# Tuning an antibody Fv against ThiS

The target was the bacterial thiamine biosynthesis protein ThiS: MQVKLRNPKREIEMRGGKTVNRLLDDLELVRESHLVICNGTLVPGDAKLGDDDVIEIRPVISGG

The starting Fv, numbered sequentially along VH and VL, was: VH: EVQLVQSGAEVKKPGSSVKVSCKASGGNFRDYYISWVRQAPGQGLEWMGGIIIIDGETNYAQKFQGRVTITADESTSTAYMELSSLRSEDTAVYYCARGPPTNPFFLDSWGQGTLVTVSS VL: NFMLTQPHSVSESPGKTVTISCTRSSGNIGTFFVYWYQQRPGSAPTTVIYRDDERPSGVPDRFSGSIDSSSNSASLTISGLKTEDEADYYCQSTGTFETGIVFGGGTKLTVL

This is the structural model for those sequences.
């Protein structure tokens, strides 16, 4: 899966077959402070991610 | 079927620049990633950098940062790699290779290679 | 930064099986995909293994890939060796902090 990150902006390729929560853990990102977008759709922490998915991870901005 | 056709072999003097072209046919050119990989005689493969065609973003290996420039022209479906300040150790076969739209880190099609010889 | 280490050369007889290793120096091999390329003399590389263990169309099923997390390595296995398999083989992967692609040093396979 292609994973697009911010702060700093970068792209990486990672193996799928894991949940959103597992992906965040593997990247050492705090679950409560990040939103995960899979193929243009916001997905919850228990959603399964596949090898061909395009993932965008954005920090949660308070005050919204 | 994607096919990548590169420009012909070149002989260059030290301190000059070389610009290698890579014309793509088949598929939708703007949807792909183009990478440049070189191979010195008897040596392994070395990734130099690449370009995301649709947005023009480039990424260069640290070793080549400041000496390599990668560009693309959508109207001719052609990518270019320019290497400046050439040295004899830059003598190599230079390949262009294409990554598919869903996997920019996989090189699924390769050009035939362009030999660049740097000698005085 | 990480490196992919391959043996410089391997050799085996026709009909036998050979395994080419690709050891990752840092980071978990199982987090990122591994690709394998074959390069015959005078030719551009071609893909023989996609995403650890998948064969592209046209690649014989005697080519297989695997990952061993305990040794932090990937392997290319070629069974039923043929003289046409004599080539250089490169593994490739990426990492969290790497820009672009990292190749292994390459392995020359000789079929005696």
């Amino acid at each position: 899966m292609q994973v697009k990150l911010r702060n700093p902006k970068r792209e990486i390729e990672m193996r799928g077959g894991k949940t959103v929560n597992r992906l965040l853990d593997d990247l050492e990102l705090v679950r409560e402070s990040h939103l995960v977008i899979c193929n243009g759709t916001l997905v919850p922490g228990d959603a399964k991610l596949g090898d061909d998915d395009v993932i965008e991870i954005r920090p949660v901005i308070s005050g919204g | 079927e994607v096919q990548l056709v590169q420009s012909g072999a070149e002989v260059k003097k030290p301190g000059s620049s070389v610009k290698v072209s890579c014309k793509a046919s088949g598929g939708n050119f703007r949807d792909y990633y183009i990478s440049w990989v070189r191979q010195a005689p008897g040596q392994g493969l070395e990734w130099m950098g690449g370009i995301i065609i649709i947005d023009g973003e480039t990424n260069y290996a640290q070793k080549f940062q400041g000496r390599v420039t990668i560009t693309a022209d959508e109207s001719t479906s052609t990518a270019y790699m320019e290497l400046s300040s050439l040295r004899s150790e830059d003598t190599a076969v230079y390949y262009c290779a294409r990554g598919p739209p869903t996997n920019p880190f996989f090189l699924d099609s390769w050009g035939q290679g362009t030999l660049v010889t740097v000698s005085s | 930064n990480f490196m992919l280490t391959q043996p410089h050369s391997v050799s085996e007889s026709p009909g036998k099986t050979v395994t080419i290793s690709c050891t990752r120096s840092s980071g978990n091999i199982g987090t990122f995909f591994v690709y394998w390329y074959q390069q015959r003399p005078g030719s551009a590389p071609t893909t023989v293994i996609y995403r650890d263990d998948e064969r592209p169309s046209g690649v014989p099923d005697r080519f297989s890939g695997s990952i061993d997390s305990s040794s932090n390595s990937a392997s290319l296995t070629i069974s039923g060796l043929k003289t046409e398999d004599e080539a250089d083989y490169y593994c490739q992967s990426t990492g969290t902090f790497e820009t672009g692609i990292v190749f292994g040093g390459g392995t020359k396979l000789t079929v005696l």

All structures and binding changes described here were predicted by computation, and none was measured.

## The CDR1 loops and VH CDR3

The first variant was VL F32R + VL T96R. VL Phe32 had rested against target Met14, while VL Thr96 grazed target Arg10 and Ile12. Predicted affinity decreased, so the starting design remained the current lead. No reliable binding geometry emerged, though new positive charges near target Arg10 and Arg15 may have been unwelcome.

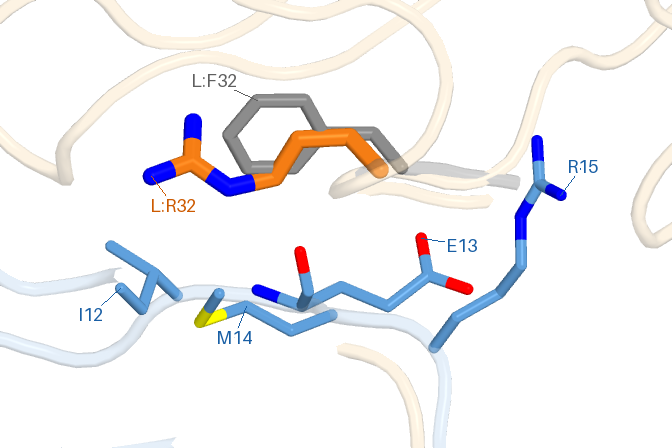
VL F32R, with the old side chain gray, the new one orange and target Ile12 through Arg15 blue. Throughout, dashed lines are the polar contacts of just the one model drawn; the discussion ignores those that don't recur across predictions.

Next came VL G30E + VL F33W. The VL Gly30 backbone had hydrogen-bonded to target Arg15, and VL Phe33 lay across target Glu13, Met14, Arg15 and Asp51. Predicted affinity was essentially unchanged, and neither change was kept. Those contacts survived, and tryptophan added hydrogen bonds to target Glu13 and the Met14 backbone, perhaps merely replacing bonds to water.

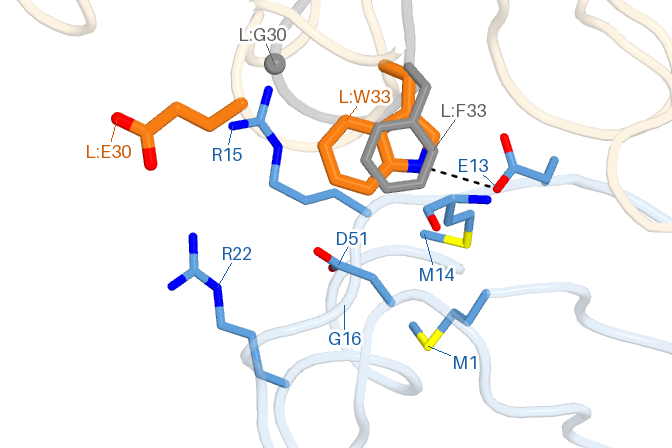
VL G30E + VL F33W with target Glu13, Met14, Arg15 and Asp51.

VH Y33F + VL F32Y removed a hydroxyl from VH Tyr33, which hydrogen-bonded to target Gln2 and Glu11, and added one to the ring on target Met14. The calculation disfavored the pair. The complex could not be modelled with confidence, so the loss of those bonds was only a possible cause.

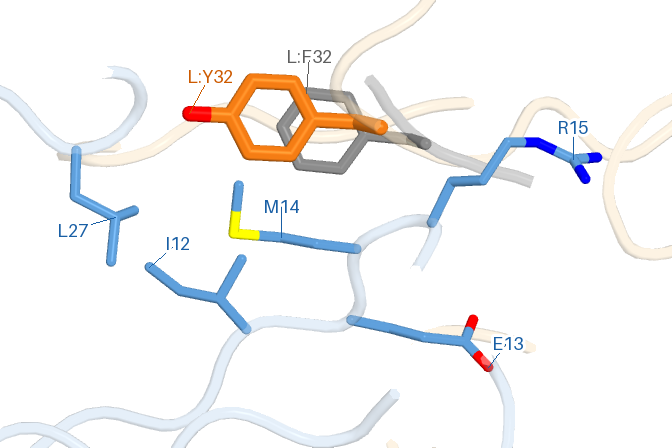
VL F32Y with target Ile12, Met14, Arg15 and Leu27.

VH N103D altered an asparagine that touched and hydrogen-bonded to target Glu13. This was expected to reduce affinity. No dependable structure resulted, but repulsion between neighboring carboxylates was a plausible reason.

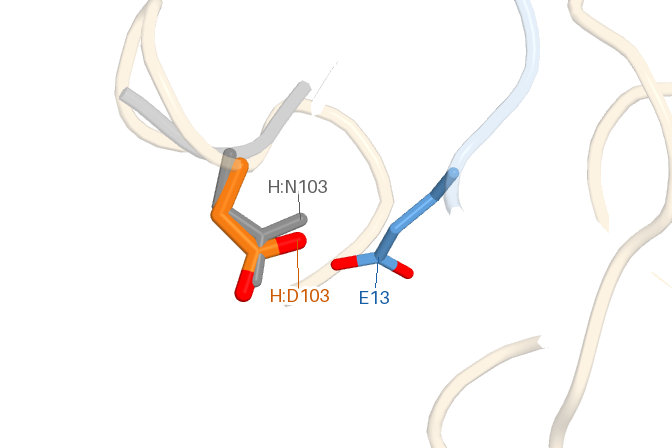
VH N103D, overlaid on the earlier design's pose, with target Glu13.

## Both CDR3 loops

In VH P104I + VL T96I, isoleucines replaced the proline against target Gln2 and the threonine skimming target Arg10 and Ile12. Predicted affinity increased sharply, making this the current lead. VH Ile104 contacted target Gln2 and Glu11, VL Ile96 reached target Leu27, and their backbones hydrogen-bonded to Gln2 and Arg10, respectively. Extra buried surface and a backbone freed from proline could both have helped, apparently outweighing lost polar contacts at target Glu13.

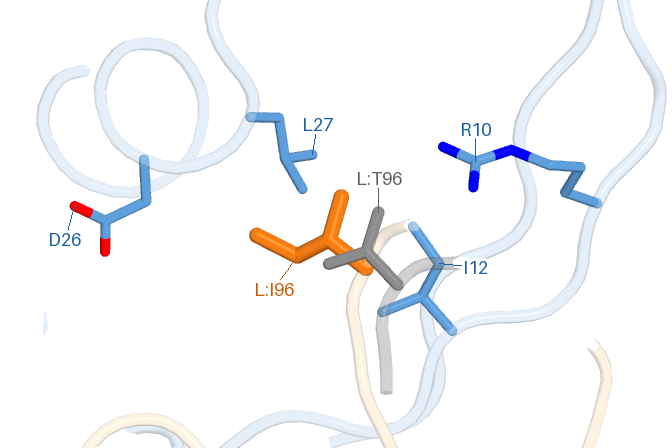
VL T96I with target Arg10, Ile12, Asp26 and Leu27.

VH T102Y enlarged a residue that touched target Asp52 and shared a backbone hydrogen bond with target Gln2. The variant was disfavored by the calculation. Tyrosine kept a bond to Gln2 but left Asp52, and VH Ile104 lost its own bond to Gln2, suggesting that the ring unsettled the loop.

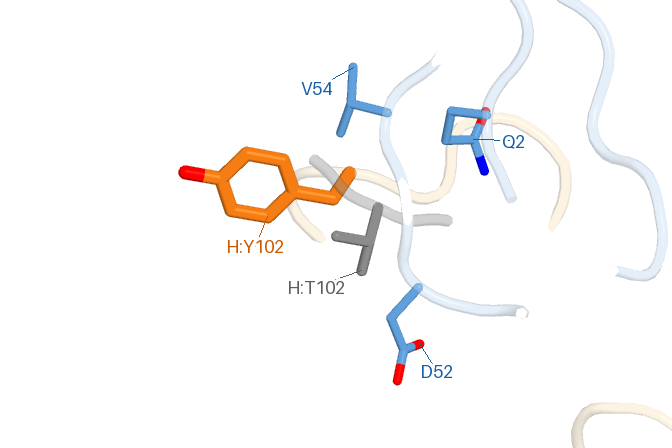
VH T102Y with target Gln2, Asp52 and Val54.

VH I104R + VL F32Y changed the isoleucine on target Gln2 and Glu11, along with the phenylalanine on target Met14, whose backbone now bonded to Arg15. Predicted affinity fell. Arginine formed a salt bridge with Glu11 but gave up Gln2, while tyrosine kept Met14 without the Arg15 bond. The new charge pair seemingly could not repay those losses.

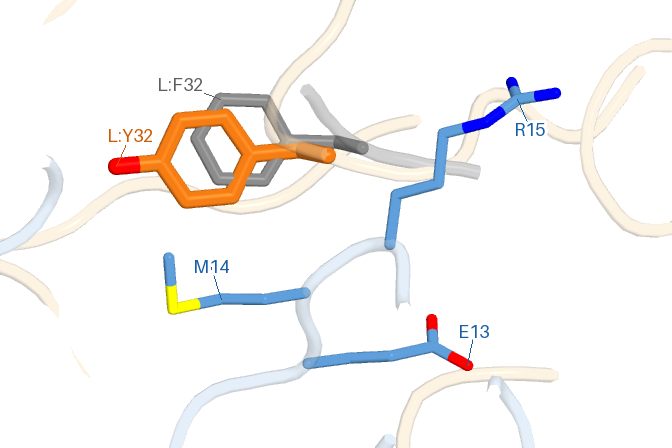
VL F32Y with target Glu13, Met14 and Arg15.

## VL CDR1 and CDR3

VL T31L replaced a threonine linked to target Arg15 only by a bond between backbones. The calculation favored it, and it became the current lead. Leucine preserved that bond and leaned on target Met14, a hydrophobic match that probably helped. Elsewhere, VH Glu57 gained a salt bridge to target Lys9, while VH Phe105 let go of target Glu13.

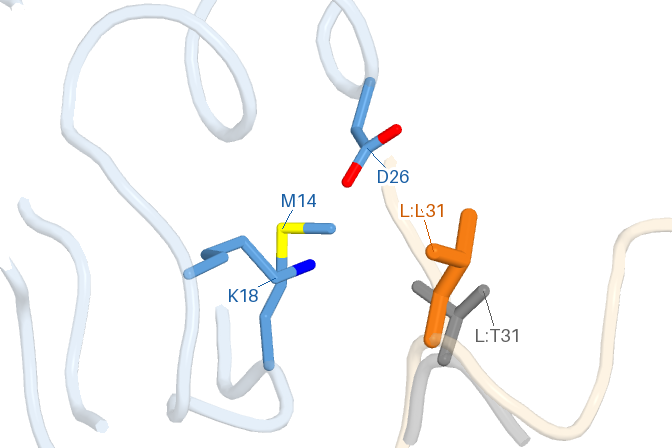
VL T31L with target Met14, Lys18 and Asp26.

VL G30E then appeared alone, at the glycine bonded to target Arg15. Predicted affinity held steady, and glycine stayed. Glutamate made the same backbone bond, its side chain apparently adding nothing.

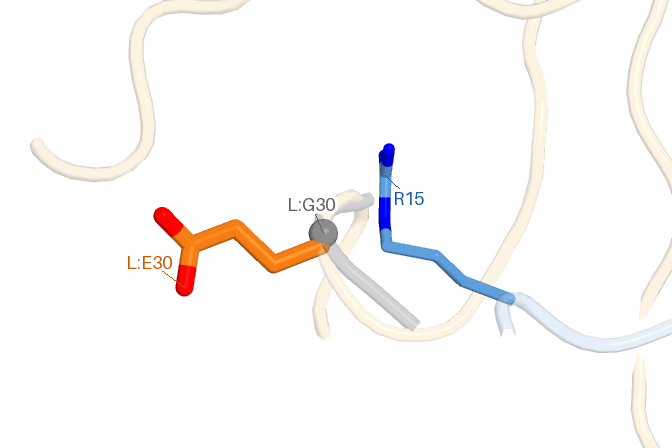
VL G30E with target Arg15.

VL F97Y added a hydroxyl to a ring with no lasting target contact. The calculation showed no real preference, so the current lead stood. Tyrosine only brushed target Arg10, Leu27 and Glu28, probably too lightly to matter.

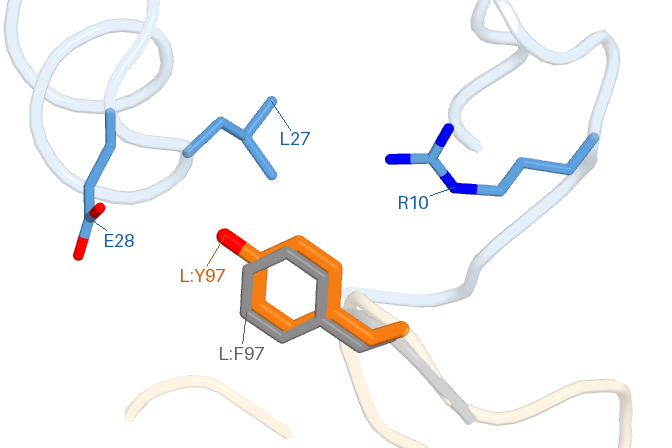
VL F97Y with target Arg10, Leu27 and Glu28.

VL F33L + VL T94V removed the ring spanning target Glu13, Met14, Arg15 and Asp51, plus a hydroxyl bonded to the Glu13 backbone. Predicted affinity decreased steeply. No trustworthy pose was available to explain why, although leucine lacks the ring's broad face and valine's side chain cannot hydrogen-bond.

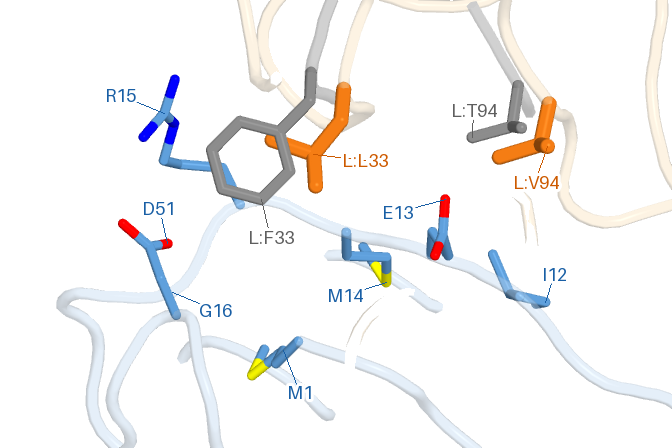
VL F33L + VL T94V with target Glu13, Met14, Arg15 and Asp51.

VL F33Y + VL Y35A altered the same ring together with VL Tyr35, which pressed against target Glu13 and hydrogen-bonded to it. The calculation strongly disfavored this variant. VL Tyr33 retained only target Arg15, and alanine made no stable contact, so the loss of support around Glu13 was a likely cause.

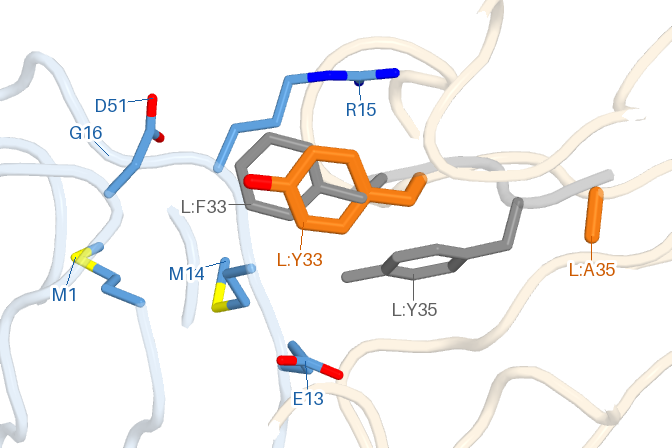
VL F33Y + VL Y35A with target Glu13, Met14, Arg15 and Asp51.

## The CDR3 loops and their surroundings

The next variant combined VH Y32N + VH T102Y + VL T94S + VL F97Y. VH Tyr32 and VL Phe97 lacked persistent contacts, VH Thr102 now touched target Val54, and VL Thr94 bonded to the target Glu13 backbone. The set was expected to enhance affinity and became the current lead.

VL Tyr97 hydrogen-bonded to target Glu28, VL Ser94 sat against Glu13, VH Tyr102 grazed Gln2, and VH Asn32 stayed clear. VH Glu57 also gained a salt bridge to target Lys4, and VH Asn59 a hydrogen bond to target Glu11. No single change could be credited. Neither new tyrosine had helped alone, so their effects may have depended on their surroundings.

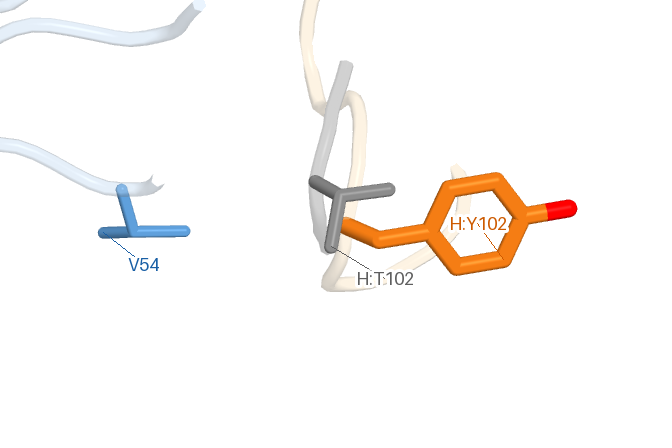
VH T102Y with target Val54.

VL F33V + VL G100N shrank the ring over target Glu13, Met14, Arg15 and Asp51 and replaced a glycine paired with the target Glu11 backbone. Predicted affinity decreased. Valine reached only Glu13 and Arg15, and asparagine lost the backbone pairing, possibly because that close approach left little room for a side chain.

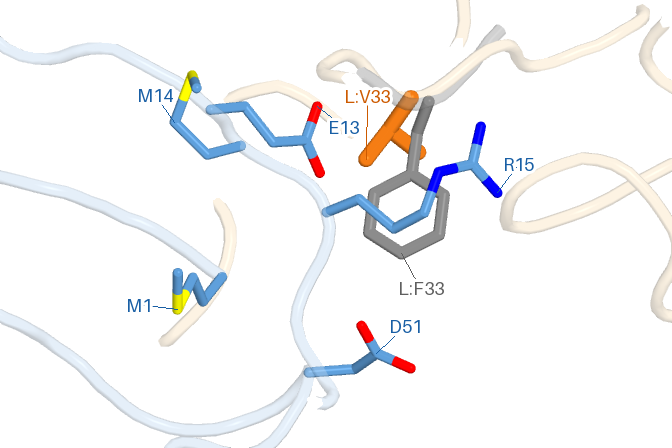
VL F33V with target Glu13, Met14, Arg15 and Asp51.

Then came VH P101E + VL L31T + VL E54K + VL I96T. VH Pro101 had skimmed target Gln2, and VL Glu54 had no regular partner. VL Leu31 contacted target Arg15 and Asp26, while VL Ile96 bonded to target Arg10 and covered Ile12, Met14, Leu27 and Glu28. The combination was expected to reduce affinity greatly. The Fv shifted on the target, and VL Thr96 kept only Leu27 and Glu28. Lost hydrophobic coverage may have contributed, though the charge changes could not be ruled out.

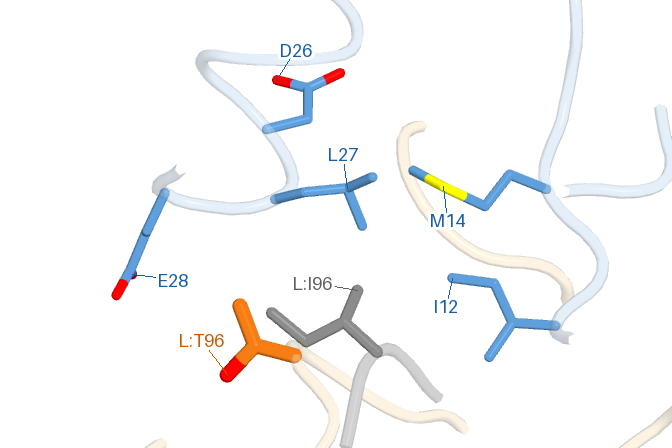
VL I96T with target Ile12, Met14, Leu27 and Glu28.

## VL CDR2 and CDR1

VL R51G removed a side chain that formed salt bridges with target Glu13 and Asp52 and bonded to the target Asp51 backbone. The calculation disfavored it. Glycine retained none of these contacts, presumably leaving the acidic patch short of a countercharge.

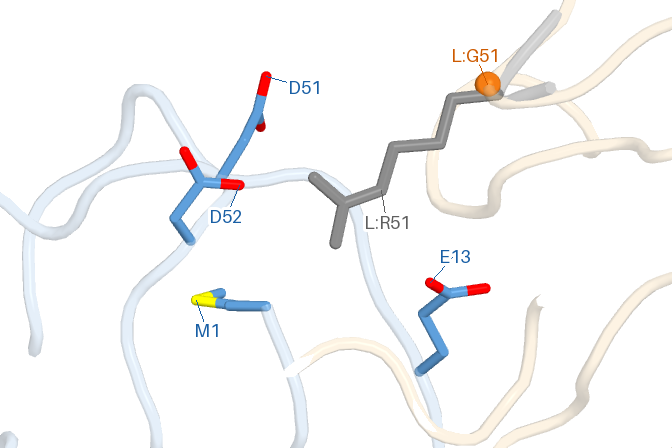
VL R51G with target Glu13, Asp51 and Asp52.

VL L31H + VL F32A changed the residues lying on target Asp26 and Met14, respectively, both also backbone-bonded to target Arg15. Predicted affinity went down. Histidine kept leucine's contacts and added Met14, whereas alanine scarcely reached target Glu13 and Arg15. That made the missing ring the likelier cause.

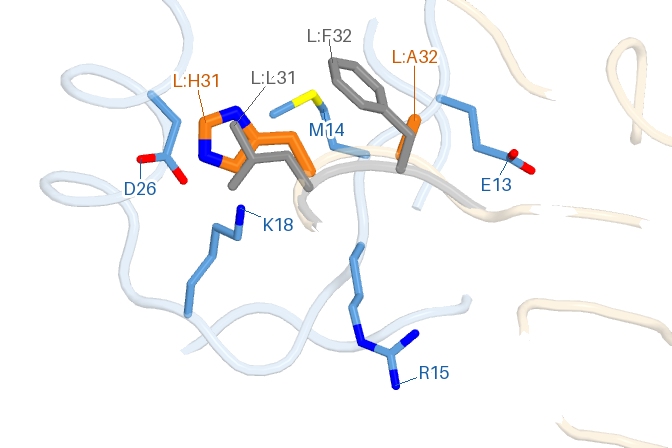
VL L31H + VL F32A with target Met14, Arg15 and Asp26.

VL Y35D put an acid in place of the tyrosine that touched and hydrogen-bonded to target Glu13. A large decrease in predicted affinity followed. Aspartate made no sustained contact, probably being both too short and repelled by Glu13.

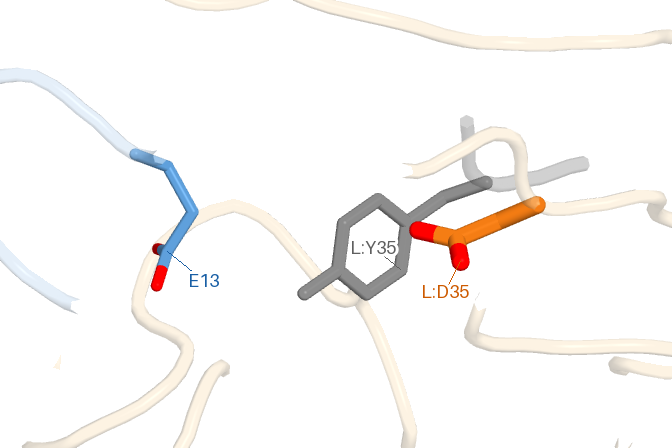
VL Y35D with target Glu13.

## The whole interface

The best design carried VH Y32N + VH T102Y + VH P104I + VL T31L + VL T94S + VL T96I + VL F97Y. Its interface was modelled with confidence, and the calculation strongly favored it over the start.

Its sequence was: VH: EVQLVQSGAEVKKPGSSVKVSCKASGGNFRDNYISWVRQAPGQGLEWMGGIIIIDGETNYAQKFQGRVTITADESTSTAYMELSSLRSEDTAVYYCARGPPYNIFFLDSWGQGTLVTVSS VL: NFMLTQPHSVSESPGKTVTISCTRSSGNIGLFFVYWYQQRPGSAPTTVIYRDDERPSGVPDRFSGSIDSSSNSASLTISGLKTEDEADYYCQSSGIYETGIVFGGGTKLTVL

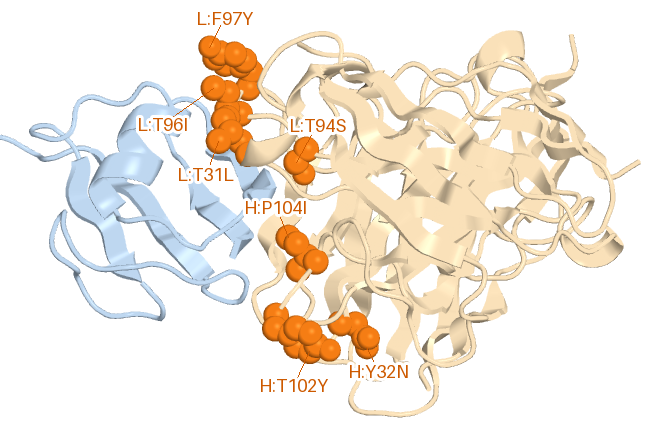
The final complex, with ThiS pale blue, the Fv pale orange and side chains that differ from the start as orange spheres.

The predictions favored a binder that followed the target strand from Lys9 to Met14 and surrounded Glu13. That meant a large aromatic at VL 33 (phenylalanine, with tryptophan tolerated), a hydrogen-bonding tyrosine at VL 35 and a positive arginine at VL 51. They also favored hydrophobic side chains at VL 31, 32 and 96, around target Ile12, Met14 and Leu27. VH Ile104 and VH Phe105 covered target Gln2 and Glu11, while VH Glu57 and VL Asp52 paired with basic target residues.

The calculations argued against acids facing target Glu13, at VH 103 or VL 35, and against removing VL Arg51. Variants that lost a ring at VL 32 or 33, or replaced VL Gly100, were also disfavored, though each carried a second change. Added hydrogen bonds or salt bridges did not reliably raise predicted affinity, especially when existing packing or backbone bonds were lost.